User: The target is the head-to-tail stopper from Mycobacterium sp. 852014-52144_SCH5372336.

Target sequence: MQLGDQTVTFVTITEGPPDRNGYPTQIRTETDVHGCLFRPIDVDEKAGLFEIATEVWKATCPPEPVALAATAAGEVKHVGLTYQIIGGVQPFYDLDGEIRHVAVVCRRQVG

Starting nanobody, numbered sequentially along the chain: QVQLQESGGGLVQPGGSLRLSCAASGTNSEQLVMGWYRQAPGKERELVASIISDFLIIYAESVEGRFTISRDNVKNTLYLQMNSLKPEDTAMYYCRDLVSDSWGQGTQVTVSS

Predicted structure:
């Protein structure tokens, strides 16, 4: 069962080797997850929520390892835009106890 | 699964205050992304307040200035401080986890002279 047909790119940011001055570096690893639904978060449809609305989104994705491991330290990309993860990963389970999909809330990066 | 338990409702006179709590369990979120909603008899459920981050908070116009939403990410608890209560605030109040779209069972607030 596909949730959608969108691709969400998960960006995992980890600590790399120290530079020559001893400062930590960052390694950014991008992994595409297909079959996602990426939509503005539905806080209150009738207040029109302009939501801010266009800045806060939810990615609902198949339970790929990178999506399950996502944290607020990471980012997602969709259609050339980068979003900061602000909610943790929330798995959804089927009747057999297997993870069916996972949701992540994110906010468009400004600047 | 995320489970939500509201508390703190009750009967209060106009002008009074109440503080609602919502304990969340089963969440993997490092920060709560949640909101308070209410439903009066015969009306549709409506947003009261939501907190997306410490710097992104939304209030319904009817409660702005009187209600304050807050969260404790260590205790996984969402709060709603309700001041200057009016009879029109009478409703069943629900918390909702915006990540999982889970709802609590609600806590009744009744503002009556």
């Amino acid at each position: 069962m596909q949730l959608g047909d969108q691709t969400v790119t998960f960006v995992t940011i980890t600590e790399g080797p120290p530079d020559r001055n001893g400062y930590p570096t960052q390694i950014r690893t991008e992994t595409d997850v297909h079959g996602c639904l990426f939509r503005p978060i539905d806080v209150d449809e009738k207040a029109g929520l302009f939501e801010i609305a266009t800045e806060v989104w939810k990615a609902t994705c198949p339970p790929e390892p990178v999506a399950l491991a996502a944290t607020a330290a990471g980012e997602v990309k969709h259609v050339g835009l980068t979003y900061q993860i602000i909610g943790g990963v929330q798995p959804f389970y089927d009747l057999d106890g297997e993870i069916r999909h996972v949701a992540v809330v994110c906010r468009r990066q400004v600047g | 699964q995320v489970q939500l338990q509201e508390s703190g409702g009750g009967l209060v006179q106009p002008g009074g205050s109440l503080r609602l709590s919502c304990a969340a369990s089963g969440t993997n979120s490092e920060q709560l992304v949640m909101g308070w909603y209410r439903q009066a008899p015969g009306k549709e459920r409506e947003l009261v307040a939501s907190i997306i981050s410490d710097f992104l908070i939304i209030y319904a116009e009817s409660v702005e200035g009187r209600f304050t939403i807050s969260r404790d990410n260590v205790k996984n608890t969402l709060y709603l401080q309700m001041n200057s209560l009016k009879p029109e605030d009478t409703a069943m109040y629900y918390c909702r986890d915006l990540v999982s779209d889970s709802w609590g069972q609600g806590t009744q607030v009744t503002v009556s002279s």

Reply: All structures and binding outcomes here are computational predictions, and none has been measured.

User: What does Ser53 to Ala do in the binder's CDR2?

Reply: It is expected to help, and becomes the incumbent, the best design so far. Serine grazes target Arg107, while alanine grazes target Ile86. The pose shifts, bringing binder Leu32 against target Gly87 and Val105, and binder Val33 against target Ile41, though hydrogen bonds to target Gln90 and Asp42 disappear. The gain may come from this reseating.

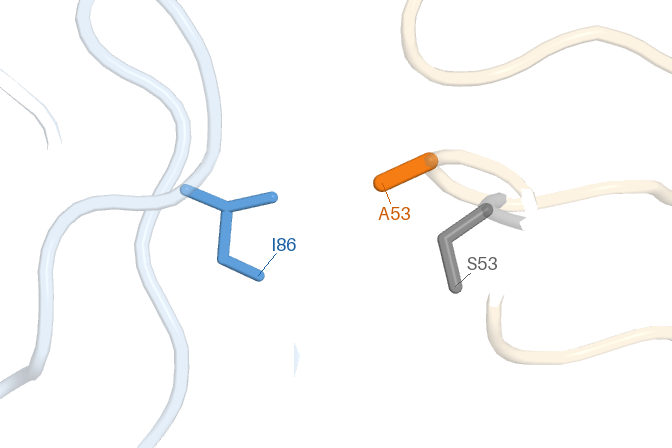
Ser53 to Ala near target Ile86, with the old binder overlaid on the new pose, old side chain gray, new orange and target residues blue. Throughout, dashed lines are the polar contacts of just the one model drawn; a bond that most other predictions lack is treated as absent in the text.

User: What about Leu32 to Ser and Val33 to Tyr in CDR1, with Ile52 to Glu in CDR2?

Reply: Together they are expected to hurt badly. The original residues rest against target Gly87, Val105, Ile41 and Val56, whereas the variant has no reliable predicted placement. Polar or bulky groups may suit this nonpolar patch poorly, but no single replacement can be blamed.

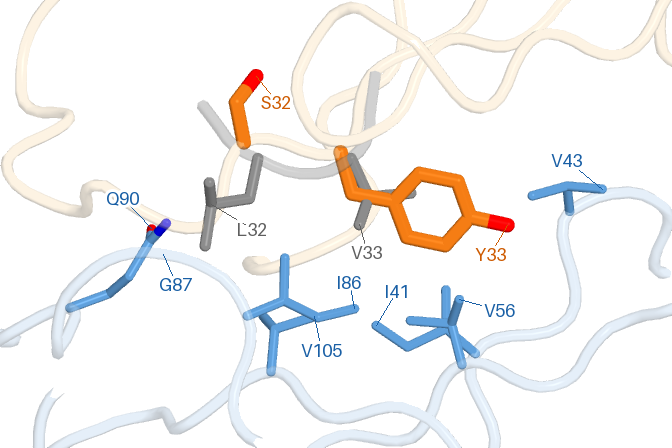
Val33 to Tyr and Leu32 to Ser, overlaid on the earlier pose near target Ile41, Gly87 and Val105.

User: And Ser100 to Ile in CDR3?

Reply: This is predicted to be harmless, without improving on the incumbent. Isoleucine keeps serine's contact with target Phe92 and also reaches target Gln90, but the extra packing brings no evident gain.

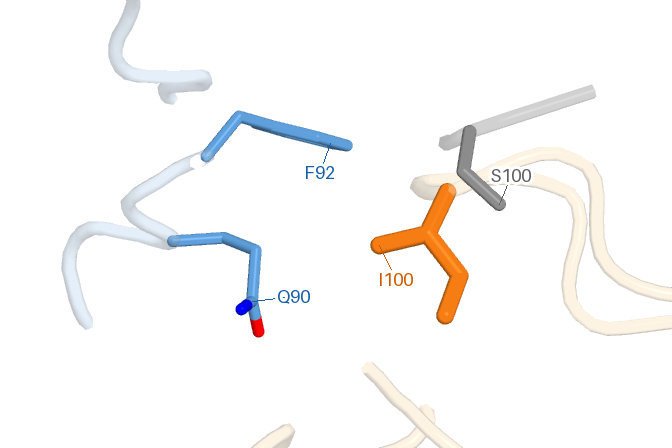
Ser100 to Ile beside target Gln90 and Phe92.

User: How does Glu30 to Asn fare in CDR1?

Reply: It is expected to make little difference, so the incumbent stays. Glutamate makes a backbone hydrogen bond with target Gln90. Asparagine also bonds to Gln90, lies against it and adds a bond to the target's Gly88 backbone.

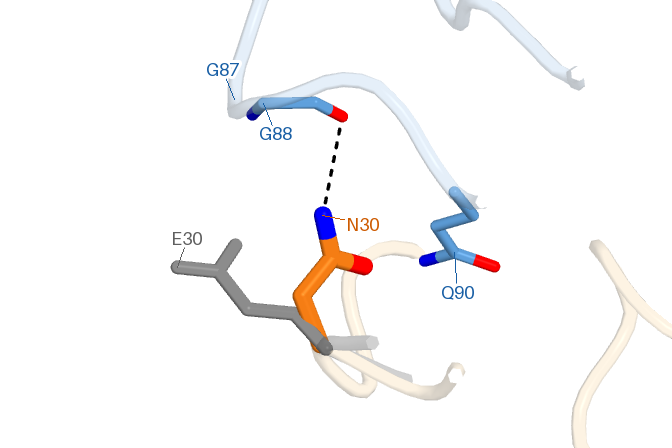
Glu30 to Asn near target Gly88 and Gln90.

User: What about the binder's Ile52 to Leu?

Reply: The replacement is predicted to be neutral and is not kept. Both side chains sit against target Val56, which apparently accepts either hydrophobic shape.

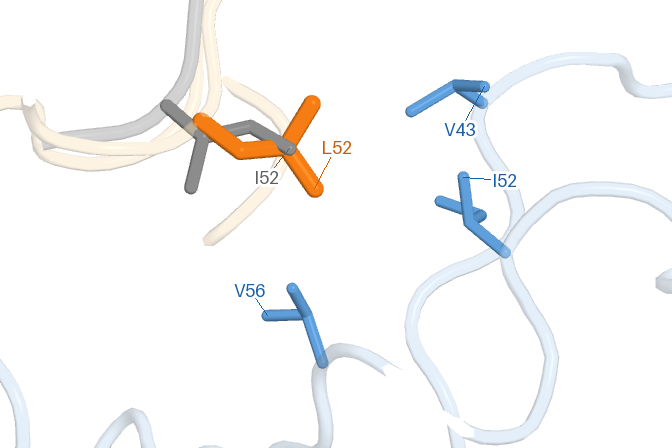
Binder Ile52 to Leu near target Val43, Ile52 and Val56.

User: Suppose Glu30 to Asn and Ser100 to Ile are combined with Asp101 to Glu in CDR3?

Reply: The combination is predicted to be helpful, and all three enter the incumbent. Asn30 adds its bond to the target's Gly88 backbone, and Ile100 again reaches target Gln90. Asp101 has no stable contact in the preceding pose, whereas the longer glutamate forms a salt bridge with target Lys58. Binder Asn28 also gains a backbone bond with Gln90. The bridge is a plausible contributor, but Glu101 is not tested separately.

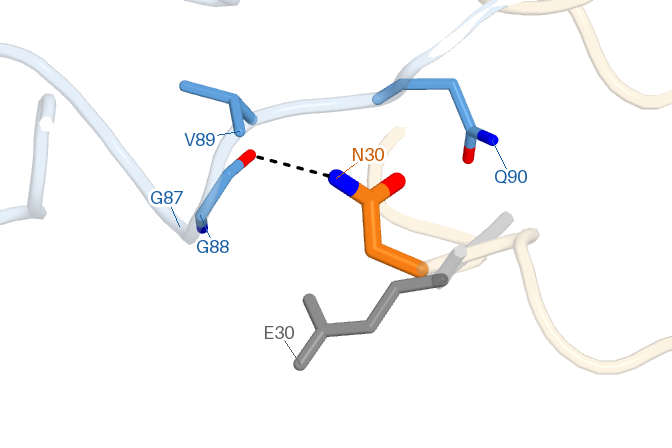
Glu30 to Asn beside target Gly88, Val89 and Gln90.

User: What happens with Val33 to Ser?

Reply: It is expected to hurt severely and is dropped. Valine packs against target Ile41, while serine only brushes target Val105. Neighboring binder residues lose contacts with target Gly88, Gln90 and Val105, despite some new CDR2 packing. Valine's nonpolar bulk probably helps seat CDR1.

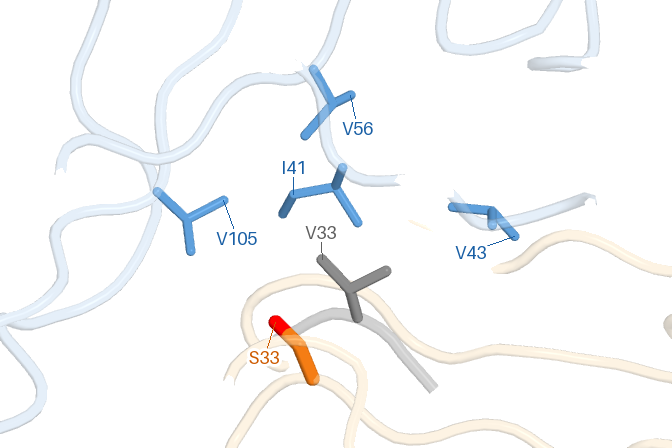
Val33 to Ser near target Ile41 and Val105.

User: And Leu32 to Ile?

Reply: This one is expected to help, and joins the incumbent. Leucine touches target Ile86, Gly87 and Val105; isoleucine keeps Val105 but turns to Val89 and Gln90. Binder Asn30 switches its bond from the target's Gly88 backbone to Val89, while binder Val33 and Ala53 settle against target Val105 and Ile86, respectively. Branching nearer the backbone may fit this surface better.

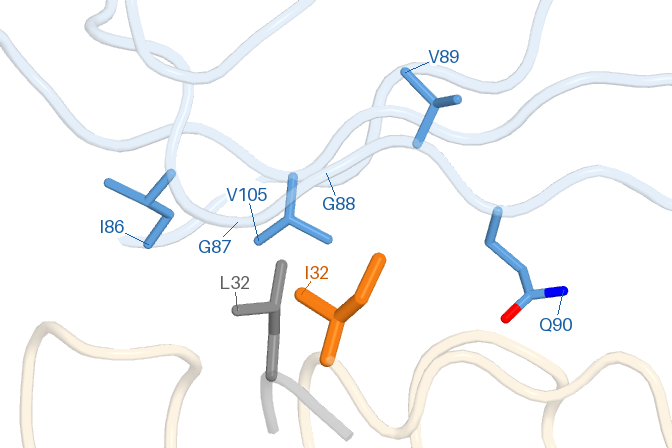
Leu32 to Ile among target Ile86, Gly87, Val89, Gln90 and Val105.

User: What if Asn30 goes back to Glu?

Reply: Asn30 to Glu is predicted to be harmful, so asparagine stays. Bonds with target Val89 and Gln90 give way to contacts with Gly87 and the Gly88 backbone, and binder Ile32 loses target Val89. Since the earlier exchange here is neutral alone, asparagine's advantage seems to depend on the surrounding replacements.

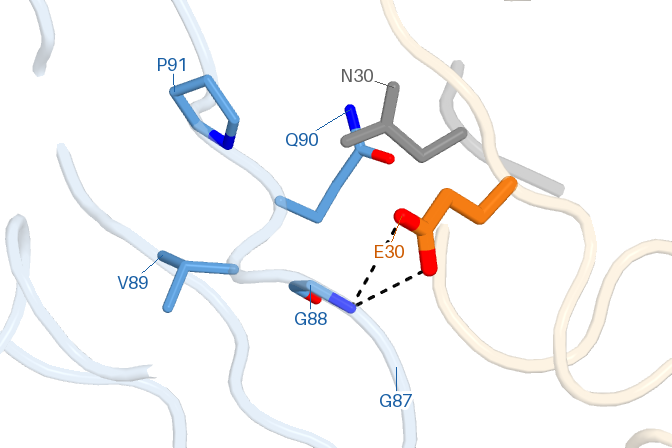
Asn30 to Glu along target Gly87 through Pro91.

User: How about Arg96 to Ser in CDR3?

Reply: It is predicted to be harmless, though the incumbent stays. Arginine's salt bridge with target Glu45 vanishes, and serine makes no lasting contact. That bridge appears dispensable, perhaps because binder Arg45 also pairs with Glu45.

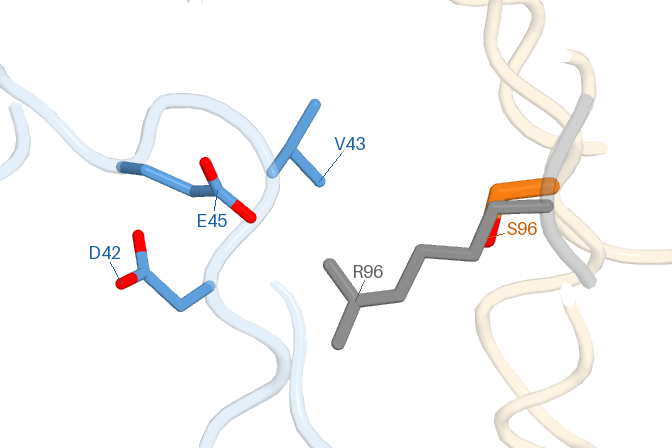
Arg96 to Ser near target Asp42, Val43 and Glu45.

User: What does Glu101 to Pro do?

Reply: It is expected to hurt greatly and is discarded. The salt bridge with target Lys58 dwindles to a faint touch, and CDR1 loses contacts with target Val89 and Tyr93. Both the missing charge and proline's constrained backbone could matter.

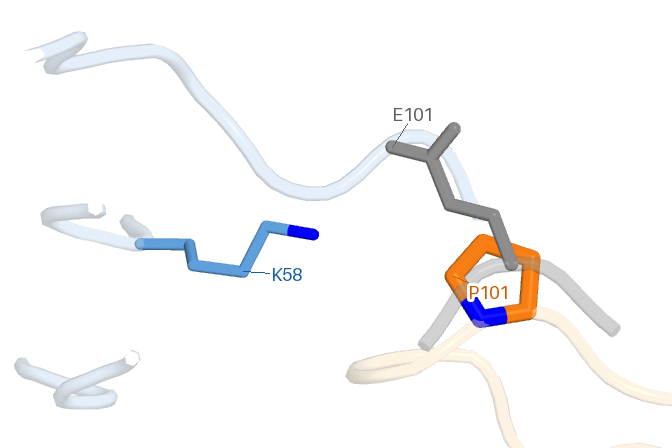
Glu101 to Pro beside target Lys58.

User: And Leu56 to Met in CDR2?

Reply: This is expected to change little, and is not adopted. Leucine has no consistent contact in the incumbent, while flexible methionine reaches the target's helical Ile52. That contact seems to add little.

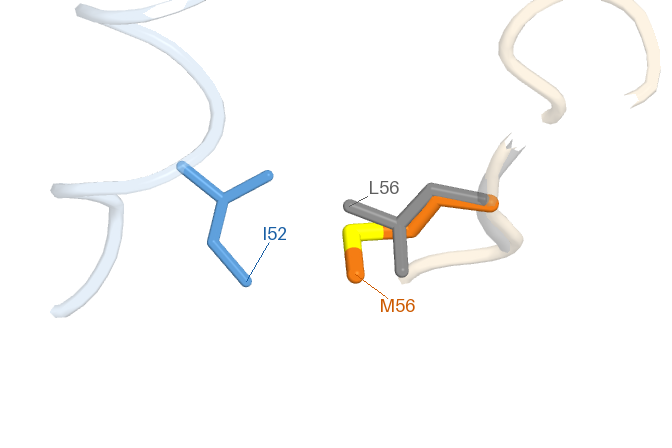
Leu56 to Met beside target Ile52.

User: What about Asn28 to Gly in CDR1?

Reply: The prediction is that it is harmless, leaving the incumbent unchanged. Packing against target Tyr93 disappears, but the backbone bond with target Gln90 survives, suggesting that the side chain is optional.

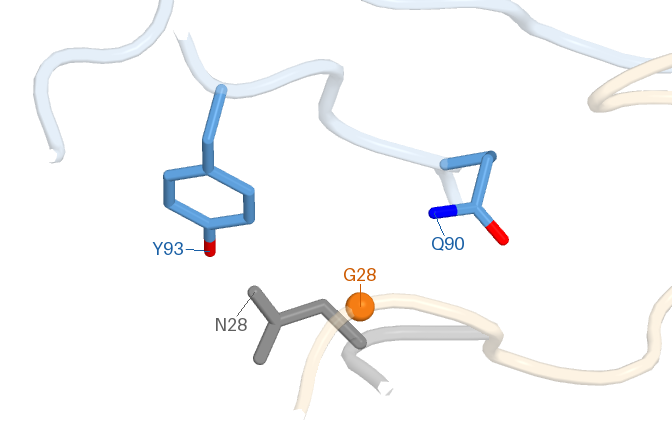
Asn28 to Gly near target Gln90 and Tyr93.

User: How do Asn30 to Glu, Ala53 to Gly and Phe55 to Trp fare together?

Reply: They are predicted to be very harmful and are rejected. Glu30 again trades target Val89 and Gln90 for Gly87 and Gly88. In CDR2, Gly53 loses alanine's contact with target Ile86, and Trp55 keeps target Ile86 and Arg107 but loses Val56. Glu30 alone is expected to hurt less, so the other replacements probably compound the damage.

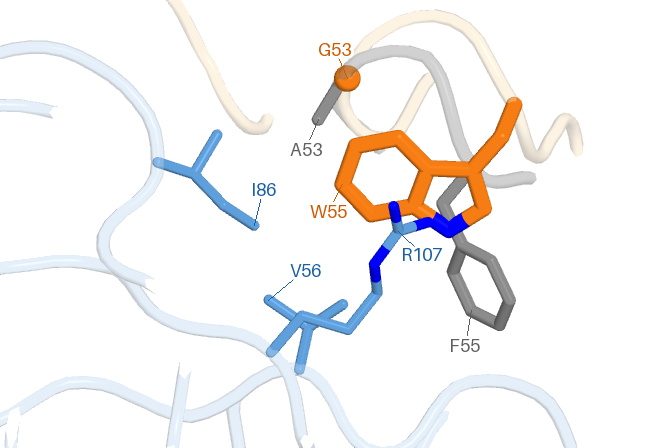
Phe55 to Trp and Ala53 to Gly near target Val56, Ile86 and Arg107, with the old binder overlaid on the new pose.

User: What about Ser29 to Gly in CDR1, with Leu98 to Phe and Ile100 to Pro in CDR3?

Reply: This set is expected to hurt badly, and the incumbent stands. Ser29 skims target Gln90, Leu98 rests on target Ile41 and Val43, and Ile100 meets target Gln90 and Phe92. The variant yields no dependable pose. Crowding or altered loop shape could be responsible, but the effects cannot be separated.

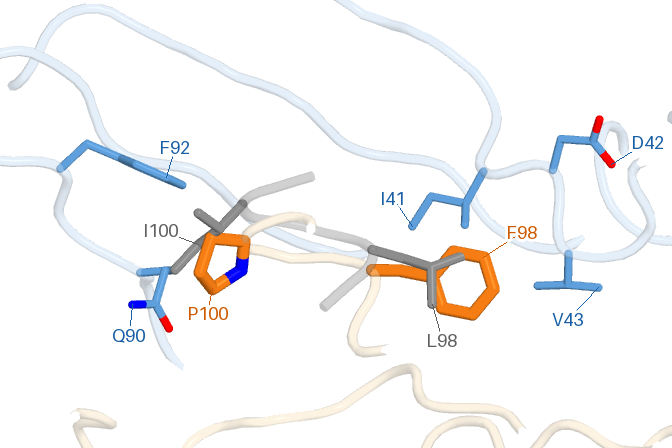
Leu98 to Phe and Ile100 to Pro near target Ile41, Val43, Gln90 and Phe92.

User: And Phe55 to Trp alone?

Reply: It is predicted to be harmless, with no gain worth keeping. Either aromatic side chain lies against target Val56, Ile86 and Arg107. Tryptophan by itself therefore does not explain the earlier combination's large predicted loss.

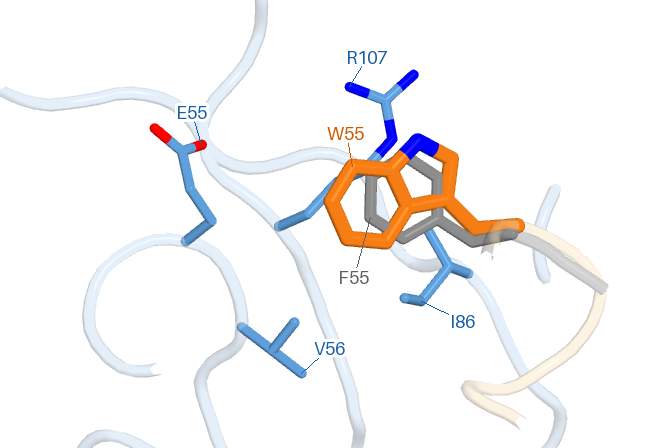
Phe55 to Trp beside target Val56, Ile86 and Arg107.

User: What happens with Glu101 to Trp?

Reply: It is expected to hurt severely, so glutamate stays. Tryptophan only grazes target Lys58, and binder Ile32, Val33 and Ala53 lose packing against target Val89, Val105 and Ile86, respectively. Proline and tryptophan differ greatly in shape, yet both remove the salt bridge, which suggests that this charge pair matters.

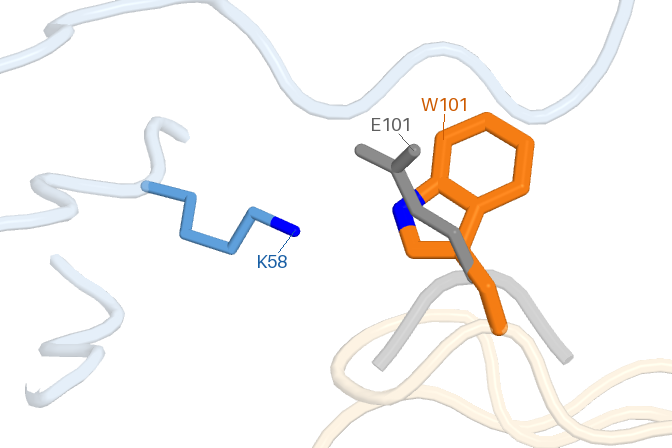
Glu101 to Trp beside target Lys58.

User: Which design is best overall?

Reply: The incumbent carries Glu30 to Asn, Leu32 to Ile, Ser53 to Ala, Ser100 to Ile and Asp101 to Glu. It is predicted to bind far better than the starting nanobody, with moderate confidence in the modelled interface.

Its sequence is: QVQLQESGGGLVQPGGSLRLSCAASGTNSNQIVMGWYRQAPGKERELVASIIADFLIIYAESVEGRFTISRDNVKNTLYLQMNSLKPEDTAMYYCRDLVIESWGQGTQVTVSS

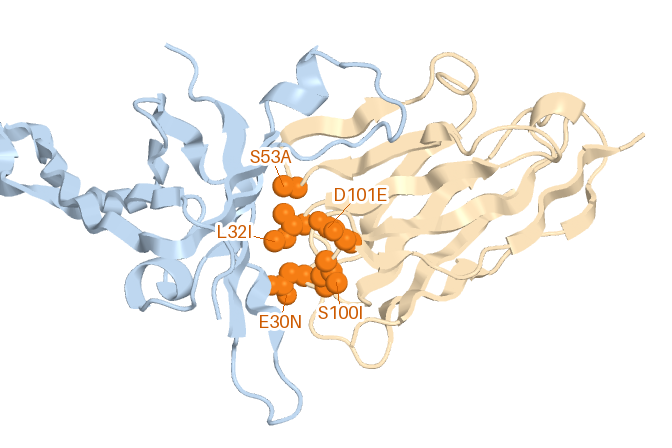
The final complex, with target pale blue, binder pale orange and side chains that differ from the start as orange spheres.

User: What does this target want from a binder?

Reply: The predictions favor branched hydrophobic side chains in CDR1: Ile32 against target Val89, Gln90 and Val105, and Val33 against target Ile41 and Val105. In that setting they prefer Asn30, bonding with target Val89 and Gln90. They also favor small, nonpolar Ala53 beside target Ile86, and Glu101 paired with target Lys58.

Binder position 52 accepts isoleucine or leucine against target Val56, and position 55 accepts phenylalanine or tryptophan. Binder Leu98 covers target Ile41 and Val43, though its importance is not isolated. The side chains at binder positions 28, 56 and 96 appear less demanding.

The predictions argue against serine at binder position 33, proline or tryptophan at 101, and glutamate at 30 in the final setting. Extra contacts alone do not ensure better predicted binding; the favored designs keep CDR1 closely seated while preserving the salt bridge to target Lys58.